Biochemist: The target is a CdiI immunity protein domain-containing protein from Pseudomonas: MKLTPELSILRSLLFTYSIENYDDPERERFIASKNINNETELADLFEKLTKPEFLSYKLEIQQWHIETLQHYLNTDENFNSVFYLLDTYFDDEITDHRQFMSVLLRCLQNYTTEATTSK

The starting nanobody, numbered sequentially, is: QVQLVESGGGLVQAGDSLRLSCAASGRTDSILAEGWFRQALGKEREFVAVISVVRGKTYYTDSVKGRFTISRDNAKNTVYLQMNSLKPEDTAVYYCARGVNPRRLKRGGTSPKIYWGQGTQVTVSS

Predicted structure:
Amino acid sequence: MKLTPELSILRSLLFTYSIENYDDPERERFIASKNINNETELADLFEKLTKPEFLSYKLEIQQWHIETLQHYLNTDENFNSVFYLLDTYFDDEITDHRQFMSVLLRCLQNYTTEATTSK
Amino acid sequence: QVQLVESGGGLVQAGDSLRLSCAASGRTDSILAEGWFRQALGKEREFVAVISVVRGKTYYTDSVKGRFTISRDNAKNTVYLQMNSLKPEDTAVYYCARGVNPRRLKRGGTSPKIYWGQGTQVTVSS
């Protein structure tokens, strides 16, 4: 079955940051402690809270996320449909949606490389 | 449940200062922003100031910038609004509020994750 790029899977991946997620004060304070407009701090956030969920997916689904990000970042897509009504514990407004997604792509690519070499 | 109790309101002259306090009791999980709103007679409630619980960043409505300062005391679970150079236009009922993050709290409204105090009257005479 061929998986084509699809923005909605990114919204699902980012649900971990949502105020609609289950209550977890430690996770929520950690999310709020990071400046998500700083690339290093954003990557730290993804490492702790996105990486475990992403790596739990089957490999074809992992690749689907990476290909989705690659595809839309090669267009002028602004990702508004991903962030629309996604209420999060982020302390800051996201000032550049495309930069946010570029950091996510880099992180996901790194996670797949790490998982392959550590087996 | 969170209970919020405001204090420090009153009648003052233009140019005076007042300090409002808001003490919270009860469970505060998932509450990462604290703030102040005000409602003048015949007007809708408006955002005044908010502080991020974790990082301590502050945000103010334009009409109070440079005159009002929001702060918090973590040990007392209390948020303050220092109001300097008061004007008759600042006359209102002041409400403290708590919410999940600064961005959502600034929107206000009846969201189930926003908790409101009972209000305290501030009256500034000319």

All structures and binding effects here are computed estimates, untested by experiment.

The first mutation is V54->T in the binder's CDR2, where valine rests against the target's helical R29, A32 and S33. What is the verdict?

Structural biologist: Detrimental, by prediction, and no reliable pose emerges. Threonine is about valine's size, so its hydroxyl may be unwelcome where a methyl group sat.

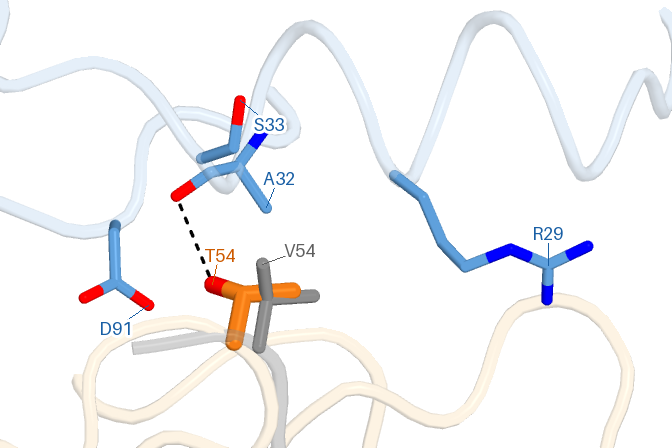
V54->T beside target R29, A32, S33 and D91, with the old side chain gray, the new one orange and target residues blue. Dashes in these pictures mark polar contacts in a single prediction; the text counts only contacts that most of the models share.

Biochemist: In CDR3, V100 touches target I19. Does V100->Y make the complex more or less stable?

Structural biologist: Much more stable in the model. Tyrosine keeps I19, reaches target D87 and Y89, and hydrogen bonds to D87. Salt bridges rearrange elsewhere too, but the ring's wider coverage probably drives the gain. This becomes the parent sequence.

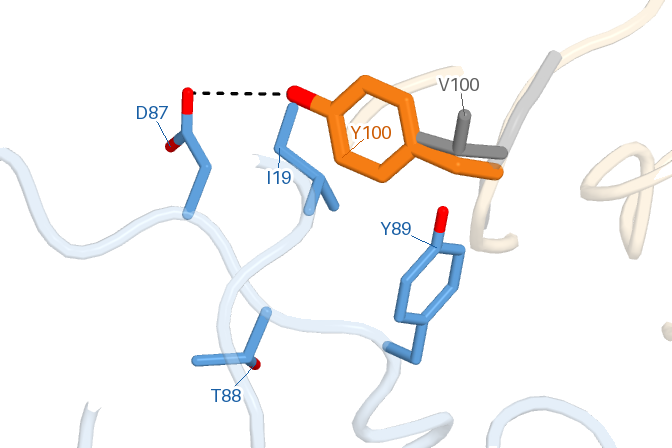
V100->Y with target I19, D87, T88 and Y89.

Biochemist: Next come D29->S and R103->S. In CDR1, D29 touches target P25, while CDR3's R103 hydrogen bonds to target T88, F90 and D92 and pairs with E93. Stronger or weaker than the parent sequence?

Structural biologist: Predicted stronger, and both mutations carry forward. S29 only grazes target P25 and E28, and S103 merely touches E93, so the contacts don't explain it. Removing a negative charge near E28 might help, but neither mutation is isolated.

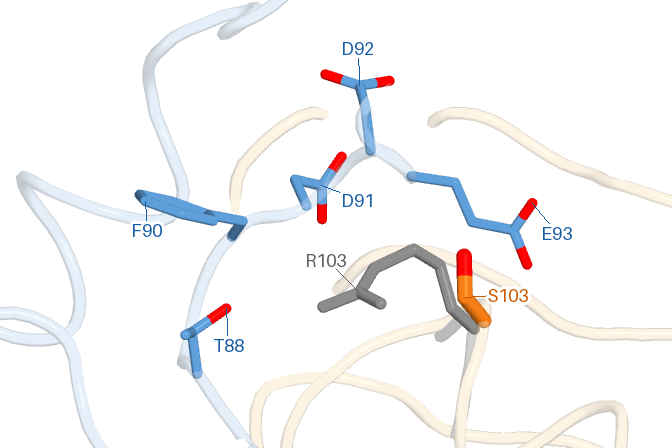
R103->S with target T88 and F90 through E93.

Biochemist: Are S29->V and V54->M tolerated without loss of affinity? The serine skims target P25 and E28, and the valine meets the helix.

Structural biologist: Yes, predicted affinity is about unchanged, so the parent sequence stays. V29 leans on target P25, and M54 keeps valine's three partners. A flexible, nonpolar side chain seems acceptable at 54.

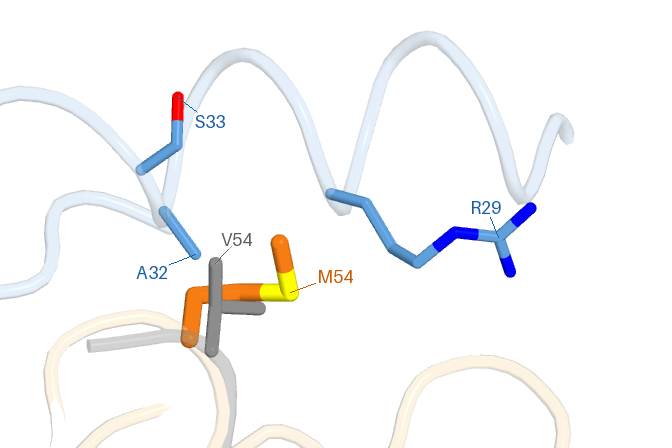
V54->M with target R29, A32 and S33.

Biochemist: CDR1's L32 lies against target E28 and Y89, and CDR3's N101 hydrogen bonds to the backbone of target T88. With L32->R and N101->K, is the binder less sticky?

Structural biologist: Yes, far less by prediction, with no dependable pose. Either mutation could be responsible, but adding positive charge is apparently not enough, even on this acidic surface.

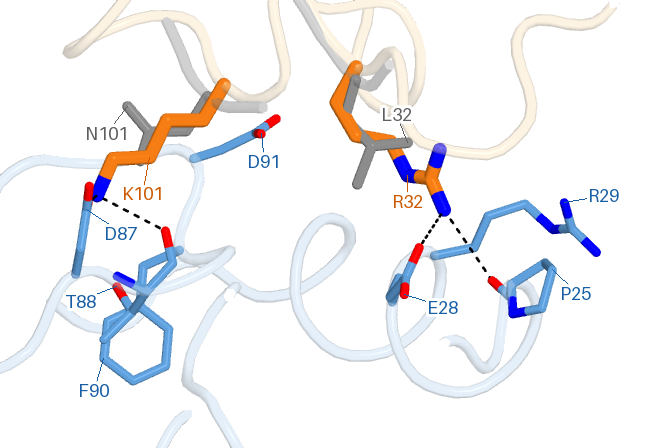
L32->R and N101->K amid target P25, E28, R29, D87, T88, F90 and D91.

Biochemist: What is the verdict on L32->N with S103->N, replacing that same leucine and the serine touching target E93?

Structural biologist: Predicted to be detrimental. N103 adds a hydrogen bond to the backbone of target D91, but N32 loses E28 and Y89 and touches only A32. I suspect the lost packing, though the pair obscures the cause.

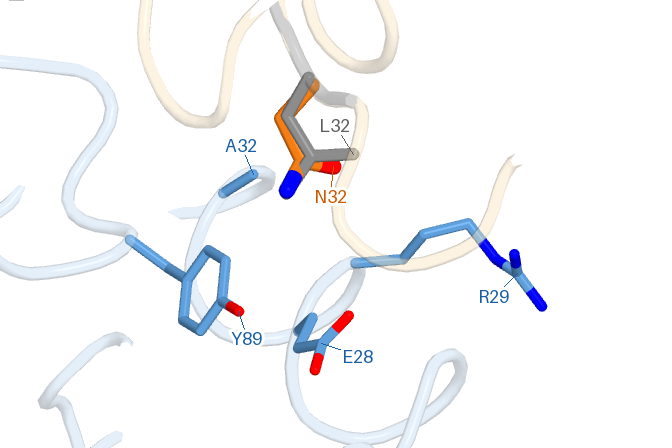
L32->N with target E28, R29, A32 and Y89.

Biochemist: CDR2's R55 lies along target S33 and N35 and forms salt bridges with D91 and D92. Is the complex more or less stable with R55->N?

Structural biologist: Far less stable, as computed. Only a hydrogen bond to D91 remains. Asparagine presumably lacks the reach and charge to engage both aspartates.

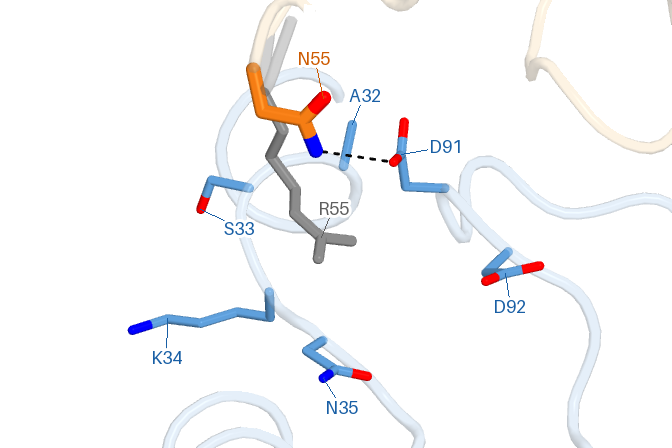
R55->N with target A32 through N35, D91 and D92.

Biochemist: Nearby, the binder's S52 hydrogen bonds to target D91. Is the S52->R variant stronger or weaker?

Structural biologist: Much weaker by prediction, and its placement is uncertain. Arginine complements aspartate in charge, but probably cannot fit where serine does.

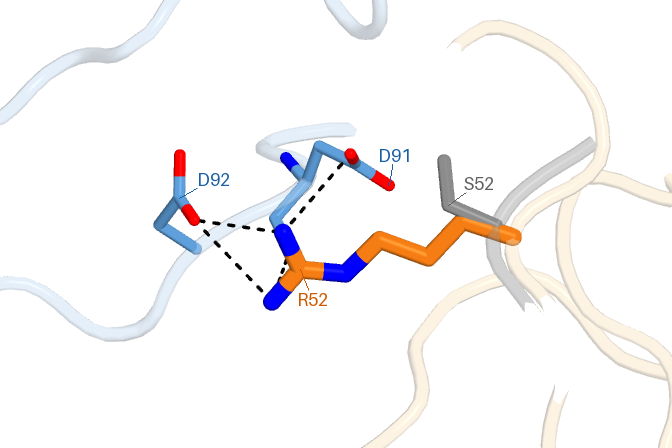
S52->R with target D91 and D92.

Biochemist: CDR1's S30 hydrogen bonds to target E28 and touches Y89. Is S30->Y tolerated?

Structural biologist: No, predicted affinity drops. Tyrosine keeps the Y89 contact but loses the bond to E28, likely because its hydroxyl sits too far out.

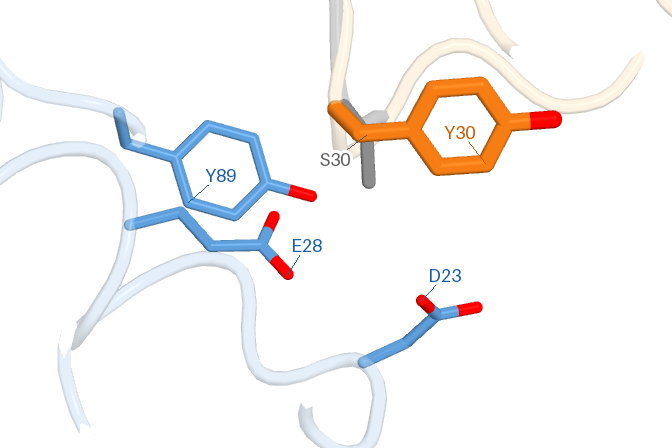
S30->Y with target D23, E28 and Y89.

Biochemist: In CDR3, P102 touches target D91 and S103 touches E93. Do P102->S and S103->F make the binder less sticky?

Structural biologist: No, equally sticky in the model, and the parent sequence stands. S102 hydrogen bonds to D91, and F103 spreads across D91 to E93, while the binder's R55 loses some packing. The gains and losses may cancel.

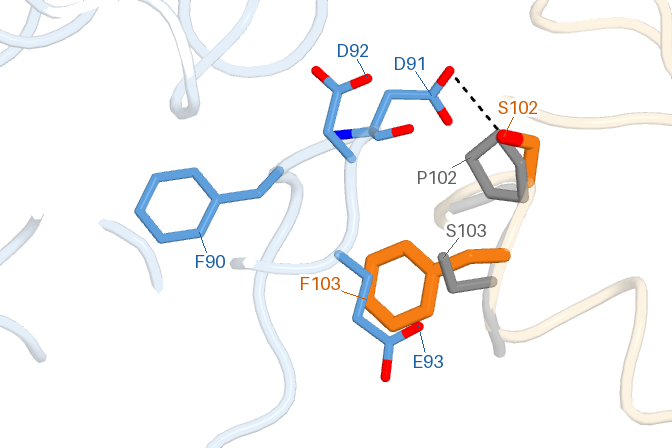
P102->S and S103->F with target F90 through E93.

Biochemist: What is the verdict on S52->G with Y100->I? The serine bonds to target D91, and the tyrosine covers I19, D87 and Y89.

Structural biologist: Strongly detrimental, by prediction. Glycine loses the hydrogen bond, isoleucine no longer reaches D87, and the binder's K113 loses its bonds to target I19 and Y89. Both mutations plausibly contribute.

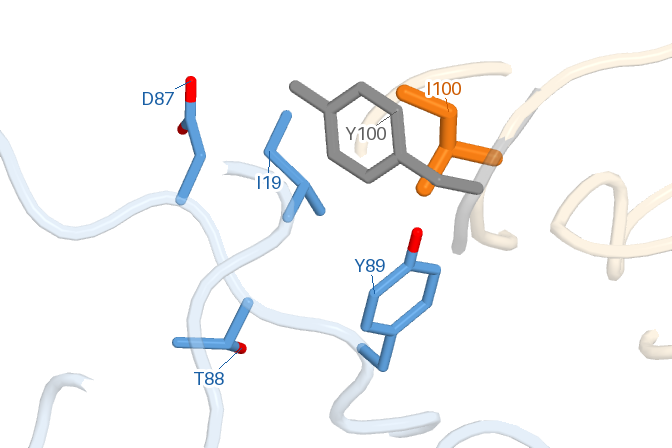
Y100->I with target I19, D87, T88 and Y89.

Biochemist: Now L32->K and R55->S replace the leucine on target E28 and Y89 and the arginine bridging D91 and D92. More or less stable?

Structural biologist: The modelled complex is much less stable and has no trustworthy pose. Given R55->N, losing the arginine could suffice, so lysine's share is unclear.

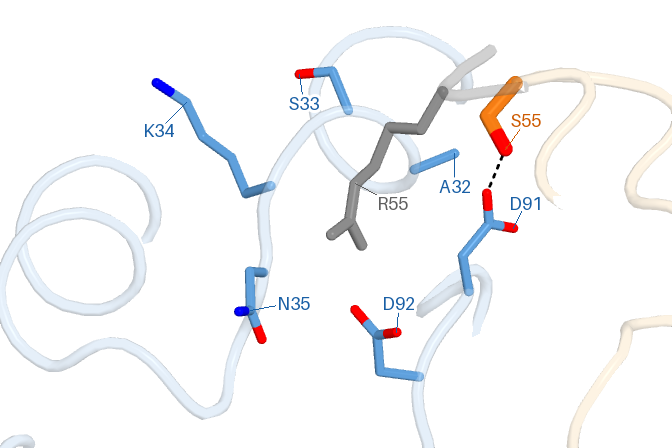
R55->S with target A32 through N35, D91 and D92.

Biochemist: Back at the valine against target R29, A32 and S33, is the V54->W variant stronger or weaker?

Structural biologist: Predicted far weaker, without a convincing pose. The rigid indole is probably too bulky against this helix, where methionine can bend to fit.

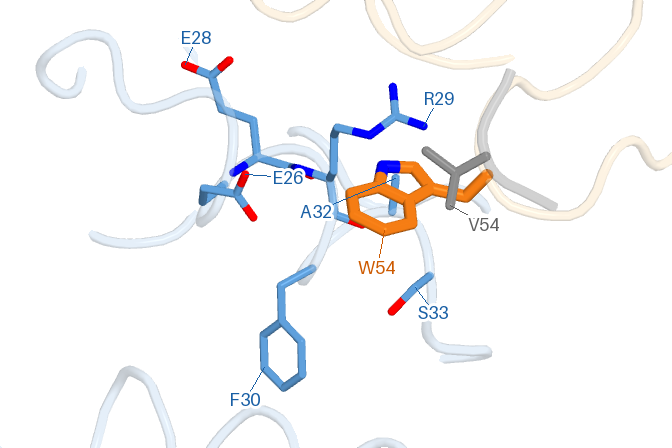
V54->W, overlaid on the parent sequence's pose, with target E26, E28, R29, F30, A32 and S33.

Biochemist: Are S29->N and Y100->R tolerated? The serine brushes target P25 and E28, and the tyrosine spans I19, D87 and Y89.

Structural biologist: No, computed affinity falls. N29 makes no lasting contact. R100 keeps I19 and Y89 and pairs with target D23, but leaves D87, and the binder's R27 loses its own bridge to D23. The new salt bridge may just replace an old one.

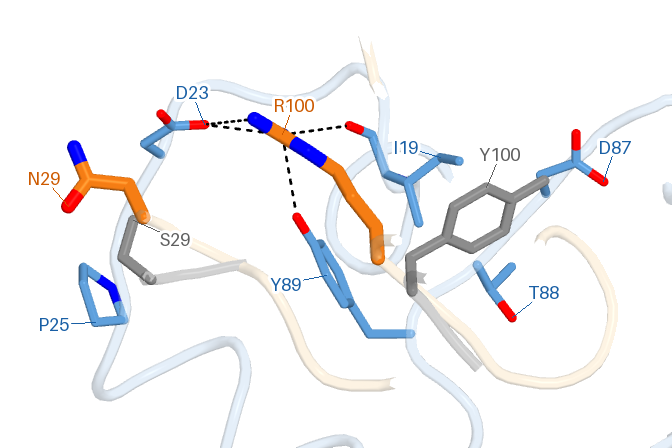
S29->N and Y100->R with target I19, D23, P25, D87, T88 and Y89.

Biochemist: With S52->N and Y100->L, replacing the serine on target D91 and that same tyrosine, is the binder less sticky?

Structural biologist: Yes, much less by prediction, and no pose is secure. Asparagine may crowd D91 and leucine may cover too little, but their effects can't be separated.

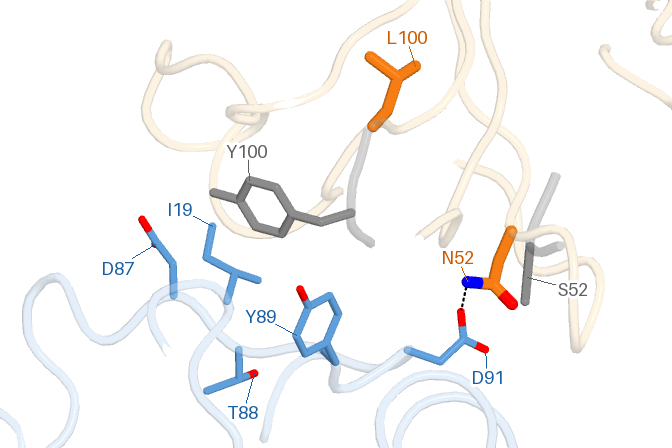
S52->N and Y100->L with target I19, D87, T88, Y89 and D91.

Biochemist: What is the verdict on L32->W, at the leucine against target E28 and Y89?

Structural biologist: Beneficial, by prediction, so it carries forward. Tryptophan keeps both partners, adds target R29 and A32, and hydrogen bonds to E28. The indole seems to offer a broad packing face and a donor together.

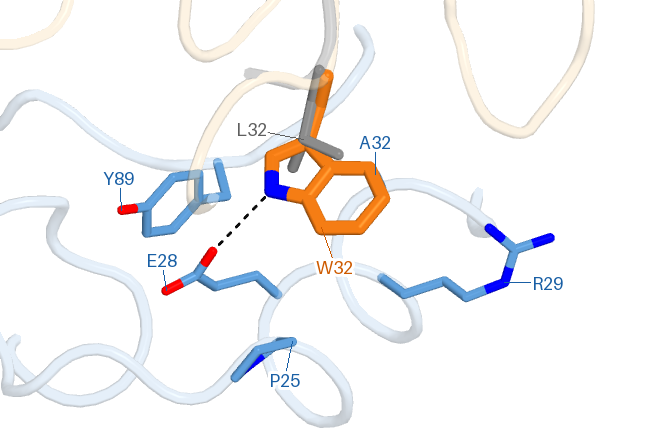
L32->W with target P25, E28, R29, A32 and Y89.

Biochemist: Which design is best overall?

Structural biologist: That variant, predicted to bind far better than the start. It carries D29->S, L32->W, V100->Y and R103->S: QVQLVESGGGLVQAGDSLRLSCAASGRTSSIWAEGWFRQALGKEREFVAVISVVRGKTYYTDSVKGRFTISRDNAKNTVYLQMNSLKPEDTAVYYCARGYNPSRLKRGGTSPKIYWGQGTQVTVSS

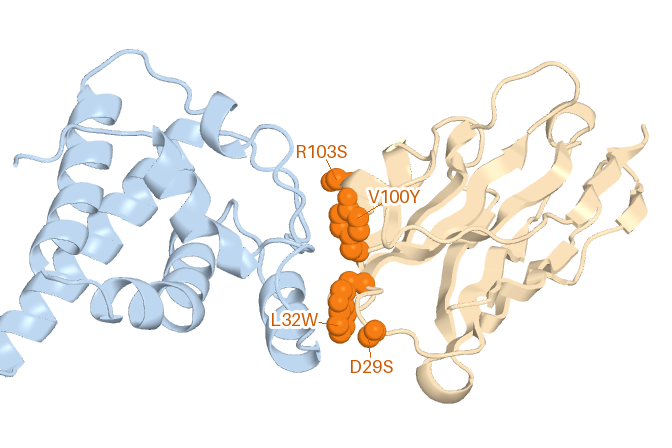
The final complex, with the target pale blue, the binder pale orange and the changed side chains as orange spheres.

Biochemist: What does this target want from a binder?

Structural biologist: The predictions favor two aromatics beside target Y89: W32, which reaches the helix, and Y100, which covers I19 and D87. They favor R55 pairing with target D91 and D92, small hydroxyls at binder positions 30 and 52 for E28 and D91, and a modest nonpolar side chain at 54. The binder's K57, N101 and K113 also make polar contacts, though none is varied alone. Positions 29, 102 and 103 appear more forgiving.

The models argue against shortening R55, adding bulk at 30 or 52, and putting threonine or tryptophan at 54. Positive charge at 32 or 100 also fares poorly, although only in paired mutations. On this acidic surface, charge seems to help only where the side chain also fits.